Student: Which surface does this nanobody cover on its target, a homolog of the transcriptional repressor SmtB from Actinomycetota?

Target sequence: MSVAADPWSALADPTRRTVFARVAAGPCSVTEIARDLPVSRPAVSQHLRVLLDAQLVDVRKQGRERVYRPRPDGLAAMRRELEGYWTQTLTTFKHLAERAYAEEGNPPS

Starting nanobody: QVQLQESGGGLVQAGGSLRLSCAASGSTENIFTMGWYRQAPGKQREFVAISLFGIKVYAGSVKGRFTISRDNAKNTVYLQMNSLEPEDTAVYYCNVLDDEGHYWGQGTQVTVSA

Tutor: A mostly helical one. Numbering each chain sequentially, without an antibody scheme, it includes target Arg17 to Ala25, loop residue Asp36, strand residue Pro70 and the helical stretch from Leu75 to Leu82. It offers small alanines and greasy side chains, bordered by arginines. All structures and binding effects here come from computation, not from experiment. Each mutant carries substitutions in the nanobody and is compared with the incumbent, the leading design at that point.

Student: What happens with Phe53Ser + Ile55Pro + Leu97Phe? In CDR2, Phe53 rests on target Leu82 and Ile55 on target Arg17, while Leu97 in CDR3 meets target Ala24 and Pro70.

Tutor: Predicted affinity decreases sharply, and no reliable binding arrangement emerges. Serine gives up a hydrophobic ring, proline constrains the backbone and phenylalanine adds bulk. Any of them could be responsible.

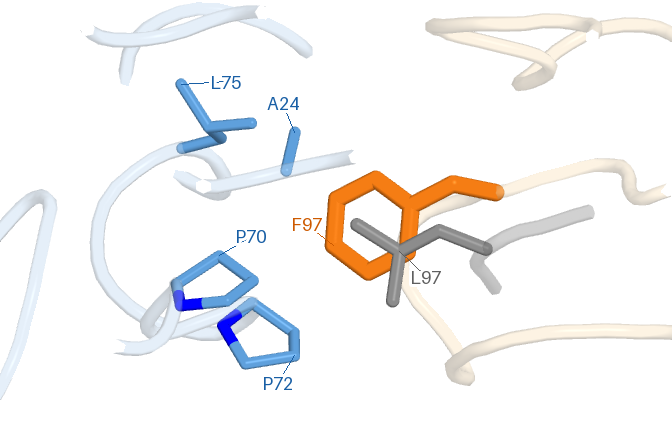
Leu97Phe beside target Ala24, Pro70, Pro72 and Leu75, with the old side chain gray, the new one orange and target residues blue. Here and below, any dashes link polar atoms that lie close in one sampled model; the text goes by what most predictions agree on, which may be fewer bonds.

Student: And Tyr58Asp + Asp98Asn? Tyr58 in CDR2 only grazes target Asp36 and Leu37, and Asp98 in CDR3 grazes target Pro72.

Tutor: The pair is predicted to be beneficial and becomes the incumbent. Asp58 remains just as peripheral, Asn98 has no lasting contact, and binder Phe53 now also lies against target Arg79. These contacts do not show which substitution matters.

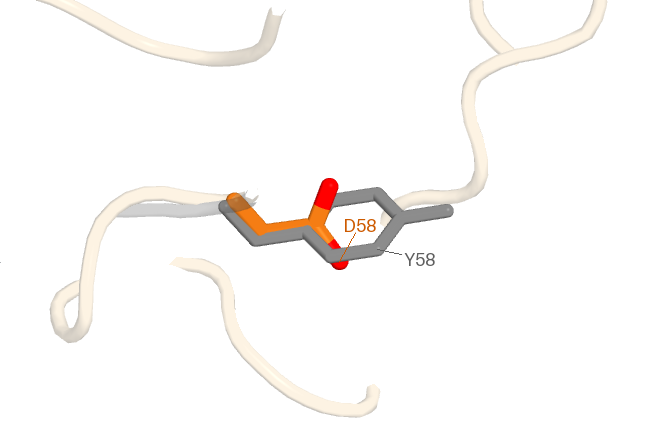
Tyr58Asp, with no target residue near enough to be drawn.

Student: How about Asn30Ser + Phe32Ile + Ile55Arg? In CDR1, Asn30 now just brushes target Arg79, and Phe32 covers target Leu75, Ala76 and Arg79. Ile55 leans on target Arg17.

Tutor: This is expected to hurt badly, and the complex cannot be modelled with confidence. Losing the broad ring at 32 may matter, as may placing a positive charge beside target Arg17.

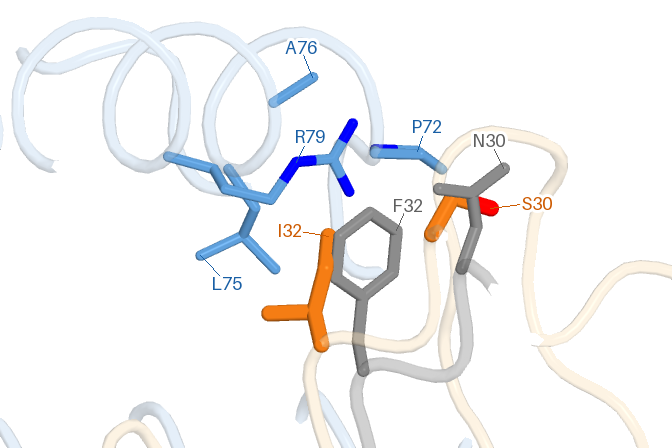
Phe32Ile and Asn30Ser near target Pro72, Leu75, Ala76 and Arg79.

Student: What about Leu52Val? That CDR2 leucine sits against target Phe20 and Ala21.

Tutor: It is predicted to be strongly deleterious by itself, with no dependable placement on the target. Valine is shorter and branches right next to the backbone, so this hydrophobic patch probably needs leucine's particular reach and shape.

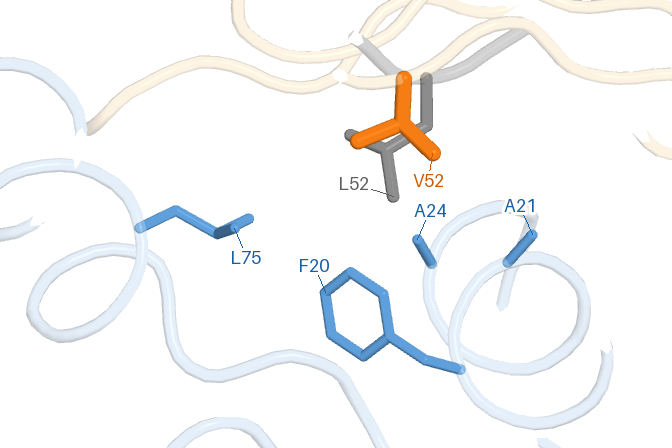
Leu52Val with target Phe20, Ala21, Ala24 and Leu75.

Student: Take Asn30Glu + Ile50Met + Ala59Thr. Asn30 skims target Arg79. In CDR2, Ile50 lies over target Ala21 and Ala25, and Ala59 skims target Asp36.

Tutor: Predicted affinity decreases greatly, and the binding mode becomes uncertain. Glutamate could in principle pair with the arginine, but no benefit shows in this combination. Flexible methionine may fit the alanines less snugly, though the cause is not isolated.

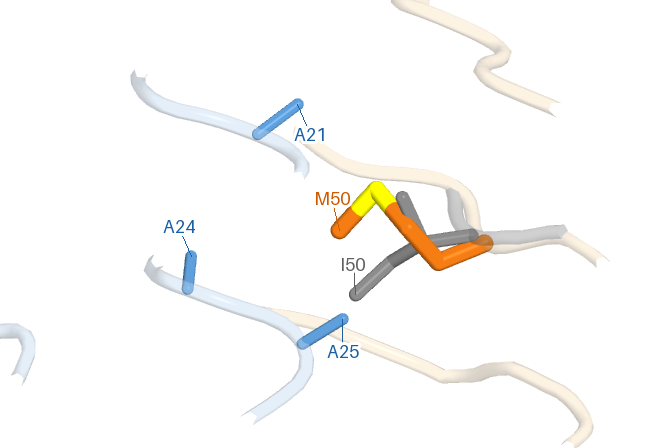
Ile50Met over target Ala21, Ala24 and Ala25.

Student: How does Phe32Ile + Leu52Ile + Asp58Gly fare? Phe32 covers target Leu75, Ala76 and Arg79, Leu52 meets target Phe20 and Ala21, and Asp58 hardly reaches target Asp36 and Leu37.

Tutor: It is predicted to be highly deleterious, without a trustworthy complex. Isoleucine branches early, like valine, which fits the idea that shape matters at 52. The lost ring or the floppy glycine could also contribute.

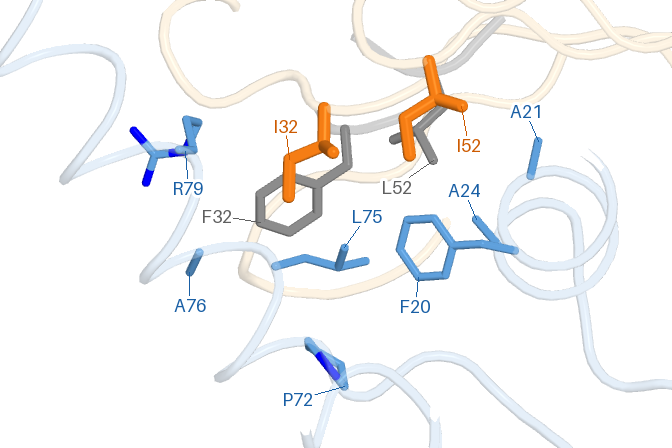
Leu52Ile and Phe32Ile among target Phe20, Ala21, Ala24, Pro72, Leu75, Ala76 and Arg79.

Student: And Leu97Tyr? In the incumbent, Leu97 nestles against target Pro70 and Leu75.

Tutor: It is expected to hurt, though less severely than the earlier setbacks, and the nanobody's position is again unsure. A rigid ring with a polar tip may suit that nonpolar spot less well than leucine.

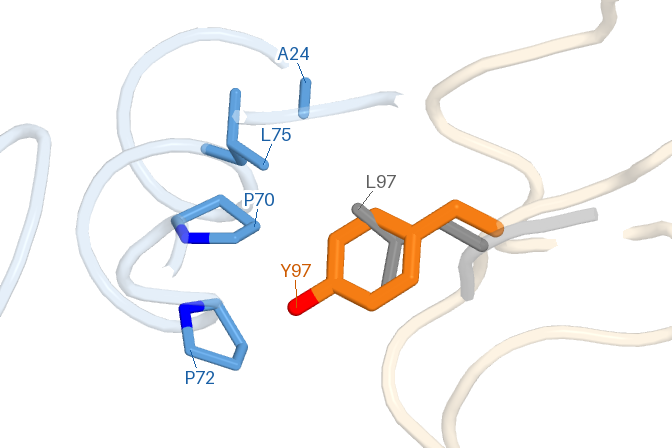
Leu97Tyr near target Ala24, Pro70, Pro72 and Leu75.

Student: What of Asn30Ile + Phe32Tyr + Ile50Leu? Asn30 brushes target Arg79, Phe32 covers target Leu75, Ala76 and Arg79, and Ile50 covers target Ala21 and Ala25.

Tutor: There is a large decrease in predicted affinity, and no convincing arrangement remains. An added hydroxyl at 32 or shifted branching at 50 could disturb a close fit, but Ile30 cannot be ruled out.

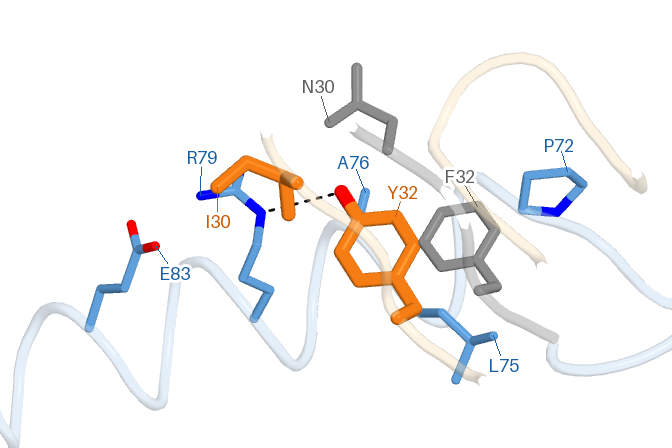
Phe32Tyr and Asn30Ile beside target Pro72, Leu75, Ala76, Arg79 and Glu83.

Student: Consider Asn30Asp + Leu97Val. Asn30 lightly touches target Arg79, and Leu97 rests on target Pro70 and Leu75.

Tutor: The pair is expected to hurt considerably, leaving the complex ill defined. Valine may fall short of the surface leucine reaches. Once more, a mutant with an acid near target Arg79 shows no gain, although the two effects cannot be separated.

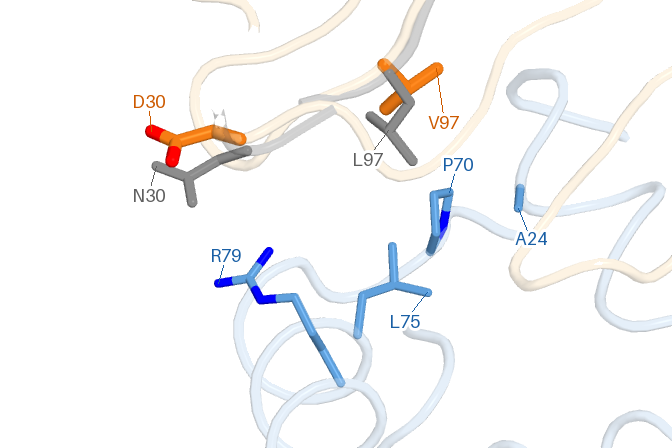
Asn30Asp and Leu97Val, overlaid on the earlier design's pose, with target Ala24, Pro70, Leu75 and Arg79.

Student: What about Phe53Leu + Asn95Glu? Phe53 now spans target Met78, Arg79 and Leu82, while Asn95 in CDR3 grazes target Ala25.

Tutor: Predicted affinity decreases steeply, and the model gives no firm placement. Leucine may cover too little of that helix, and glutamate may bring a charge into the interface without a partner.

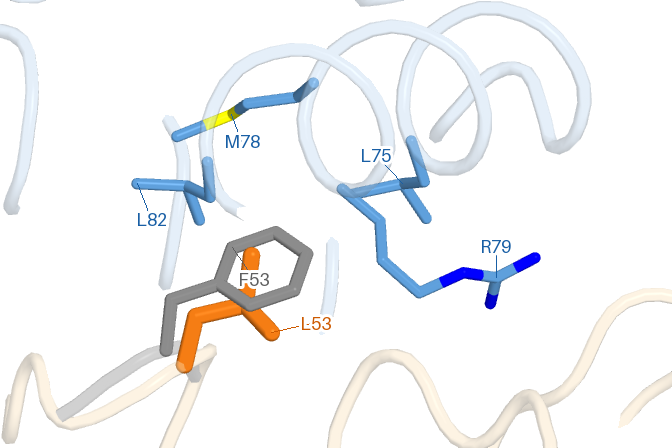
Phe53Leu, overlaid on the earlier design's pose, with target Leu75, Met78, Arg79 and Leu82.

Student: And Asn30Met + Phe53Asp + Asn95Ser? Asn30 and Asn95 skim target Arg79 and Ala25 respectively, and Phe53 lies on target Met78, Arg79 and Leu82.

Tutor: This is predicted to be very deleterious, with no reliable contacts to read. Aspartate seems a poor partner for methionine and leucine, even with an arginine nearby, but it comes with two other substitutions.

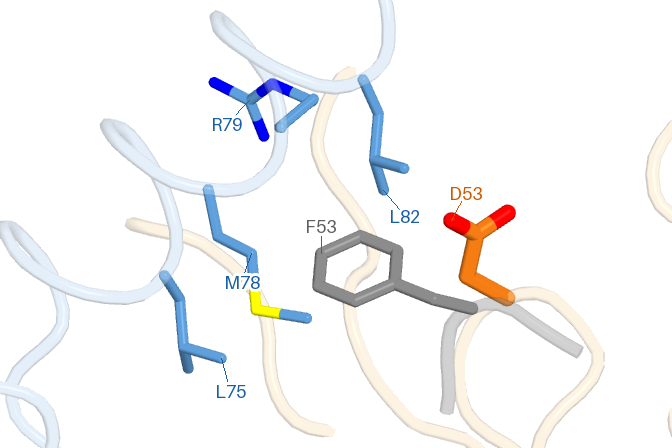
Phe53Asp, overlaid on the earlier design's pose, facing target Leu75, Met78, Arg79 and Leu82.

Student: How about Asn30Ser + Lys56Leu + Asp58Val? Asn30 brushes target Arg79. Lys56 in CDR2 has no persistent contact, and Asp58 grazes target Asp36 and Leu37.

Tutor: Predicted affinity increases, making this the incumbent. Ser30 forms a backbone hydrogen bond with target Arg79, while Leu56 and Val58 make no lasting contact. Binder Val57 loses its contact with target Ala21, and Leu97 its contact with target Pro70. The hydrogen bond may help, but the credit belongs to the trio. Asn30Ser also appeared with Phe32Ile + Ile55Arg, so those partners now look the likelier cause of that loss.

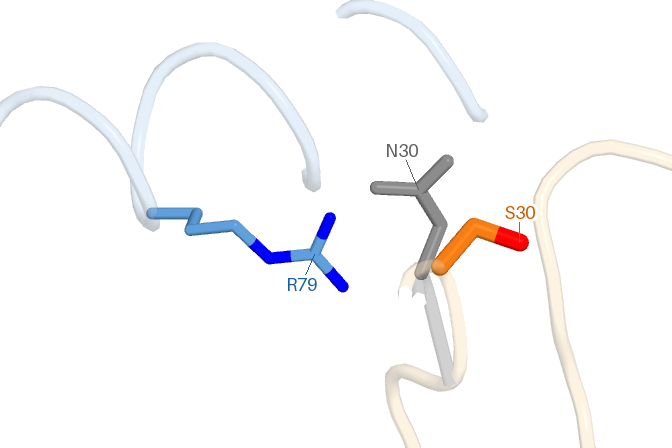
Asn30Ser next to target Arg79.

Student: What happens with Thr33Met + Phe53Ile? Thr33 in CDR1 sits on target Ala24, and Phe53 contacts target Leu75, Met78, Arg79 and Leu82.

Tutor: The pair is expected to hurt a great deal, and no credible complex results. Methionine may crowd the alanine. Every mutant that removes the ring at 53 has fared poorly, which suggests it matters, although none changes it alone.

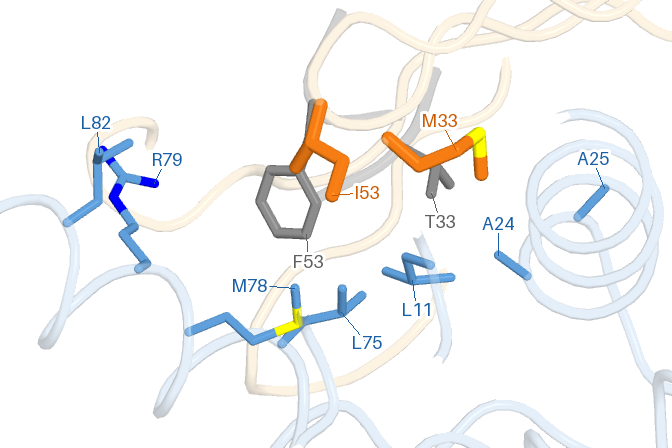
Phe53Ile and Thr33Met among target Leu11, Ala24, Ala25, Leu75, Met78, Arg79 and Leu82.

Student: And Glu29Asp? That CDR1 glutamate only just reaches target Arg79.

Tutor: It is predicted to be neutral, so the incumbent stays. Aspartate makes the same glancing contact, and side-chain length probably matters little at this edge.

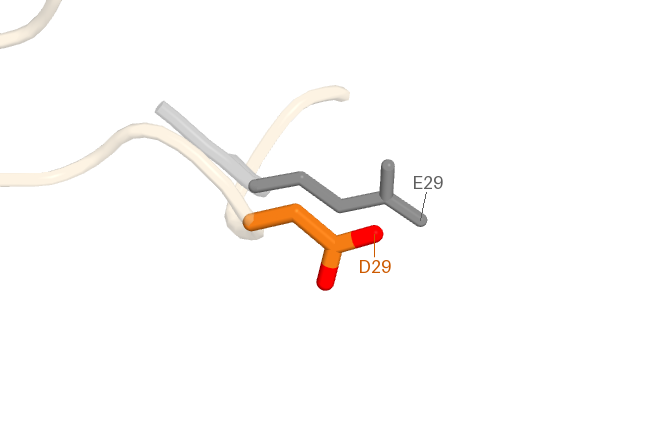
Glu29Asp, with no target residue close enough to show.

Student: What about His102Tyr? His102 in CDR3 rests against target Ala25.

Tutor: Predicted affinity increases substantially, and this mutant becomes the incumbent. Tyr102 hydrogen-bonds to the backbone of target Ala24 and lies across Ala24, Ala25, Gly26 and Pro27, where the helix gives way to a loop. Small residues leave backbone accessible there, which plausibly suits a larger ring carrying a hydroxyl. Elsewhere, binder Asn95 gains a hydrogen bond to the backbone of target Ala25, and Phe53 reaches target Trp8.

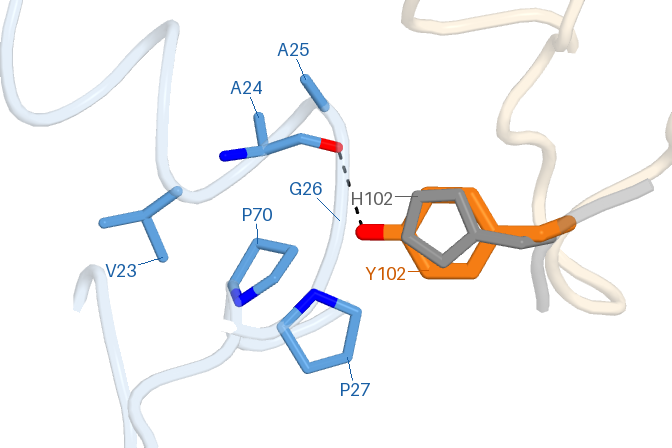
His102Tyr with target Val23, Ala24, Ala25, Gly26, Pro27 and Pro70.

Student: How does Thr33Ser fare? Thr33 lies against target Ala24.

Tutor: Predicted affinity is essentially unchanged, and the substitution is not kept. Serine only grazes target Ala24, but binder Ile50 now contacts that alanine, perhaps making up for the missing methyl group.

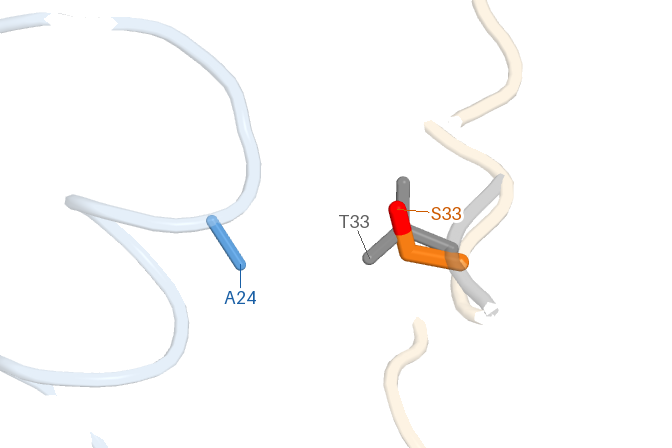
Thr33Ser beside target Ala24.

Student: And Glu29Thr? Glu29 still skims target Arg79.

Tutor: This is predicted to be neutral and leaves the incumbent in place. Thr29 has no stable contact with the target, so the negative charge here seems to contribute little.

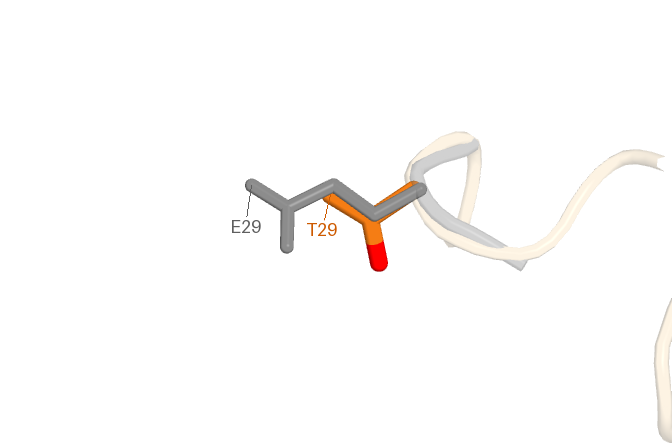
Glu29Thr, with no target residue within drawing range.

Student: Which design comes out best overall?

Tutor: The one carrying Asn30Ser + Lys56Leu + Tyr58Val + Asp98Asn + His102Tyr relative to the start. Its predicted binding is far better, and its interface is modelled with confidence.

Final sequence: QVQLQESGGGLVQAGGSLRLSCAASGSTESIFTMGWYRQAPGKQREFVAISLFGILVVAGSVKGRFTISRDNAKNTVYLQMNSLEPEDTAVYYCNVLNDEGYYWGQGTQVTVSA

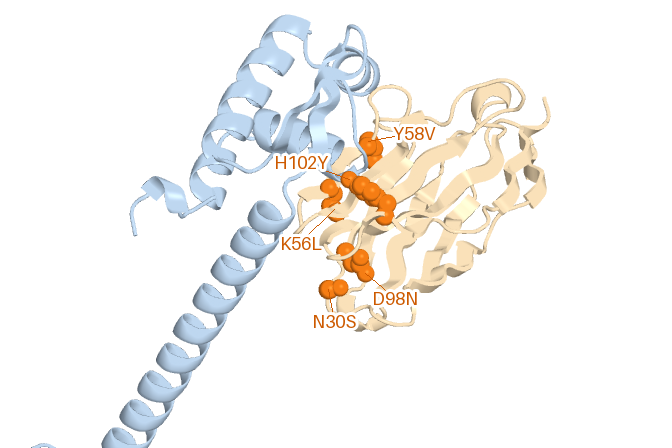
The whole final complex, with the target pale blue, the binder pale orange and side chains that differ from the start as orange spheres.

Student: So what does this target want from a binder?

Tutor: The predictions favor close hydrophobic fit combined with hydrogen bonds to exposed backbone. The clearest lessons are tyrosine at binder position 102, covering target Ala24 to Pro27, and leucine at 52, against target Phe20 and Ala21. They also favor keeping Phe32 and Phe53 on the helix bearing target Leu75 and Arg79, Ile50 over the alanines and Ile55 on target Arg17, though that evidence comes from combined substitutions.

Around this core, the backbones of binder Ser30 and Ile31 hydrogen-bond to target Arg79, and Asn95 bonds to the backbone of target Ala25. The framework takes part too, although its residues are never varied: Tyr37 hydrogen-bonds to target Arg22 and Ala25, Phe47 rests on both, and Gly60 pairs backbones with target Asp36.

Position 29 tolerates aspartate or threonine, and 33 accepts serine. The predictions argue against early branching at 52, tyrosine at 97 and, less certainly, giving up the rings at 32 and 53 or adding charges within the contact patch.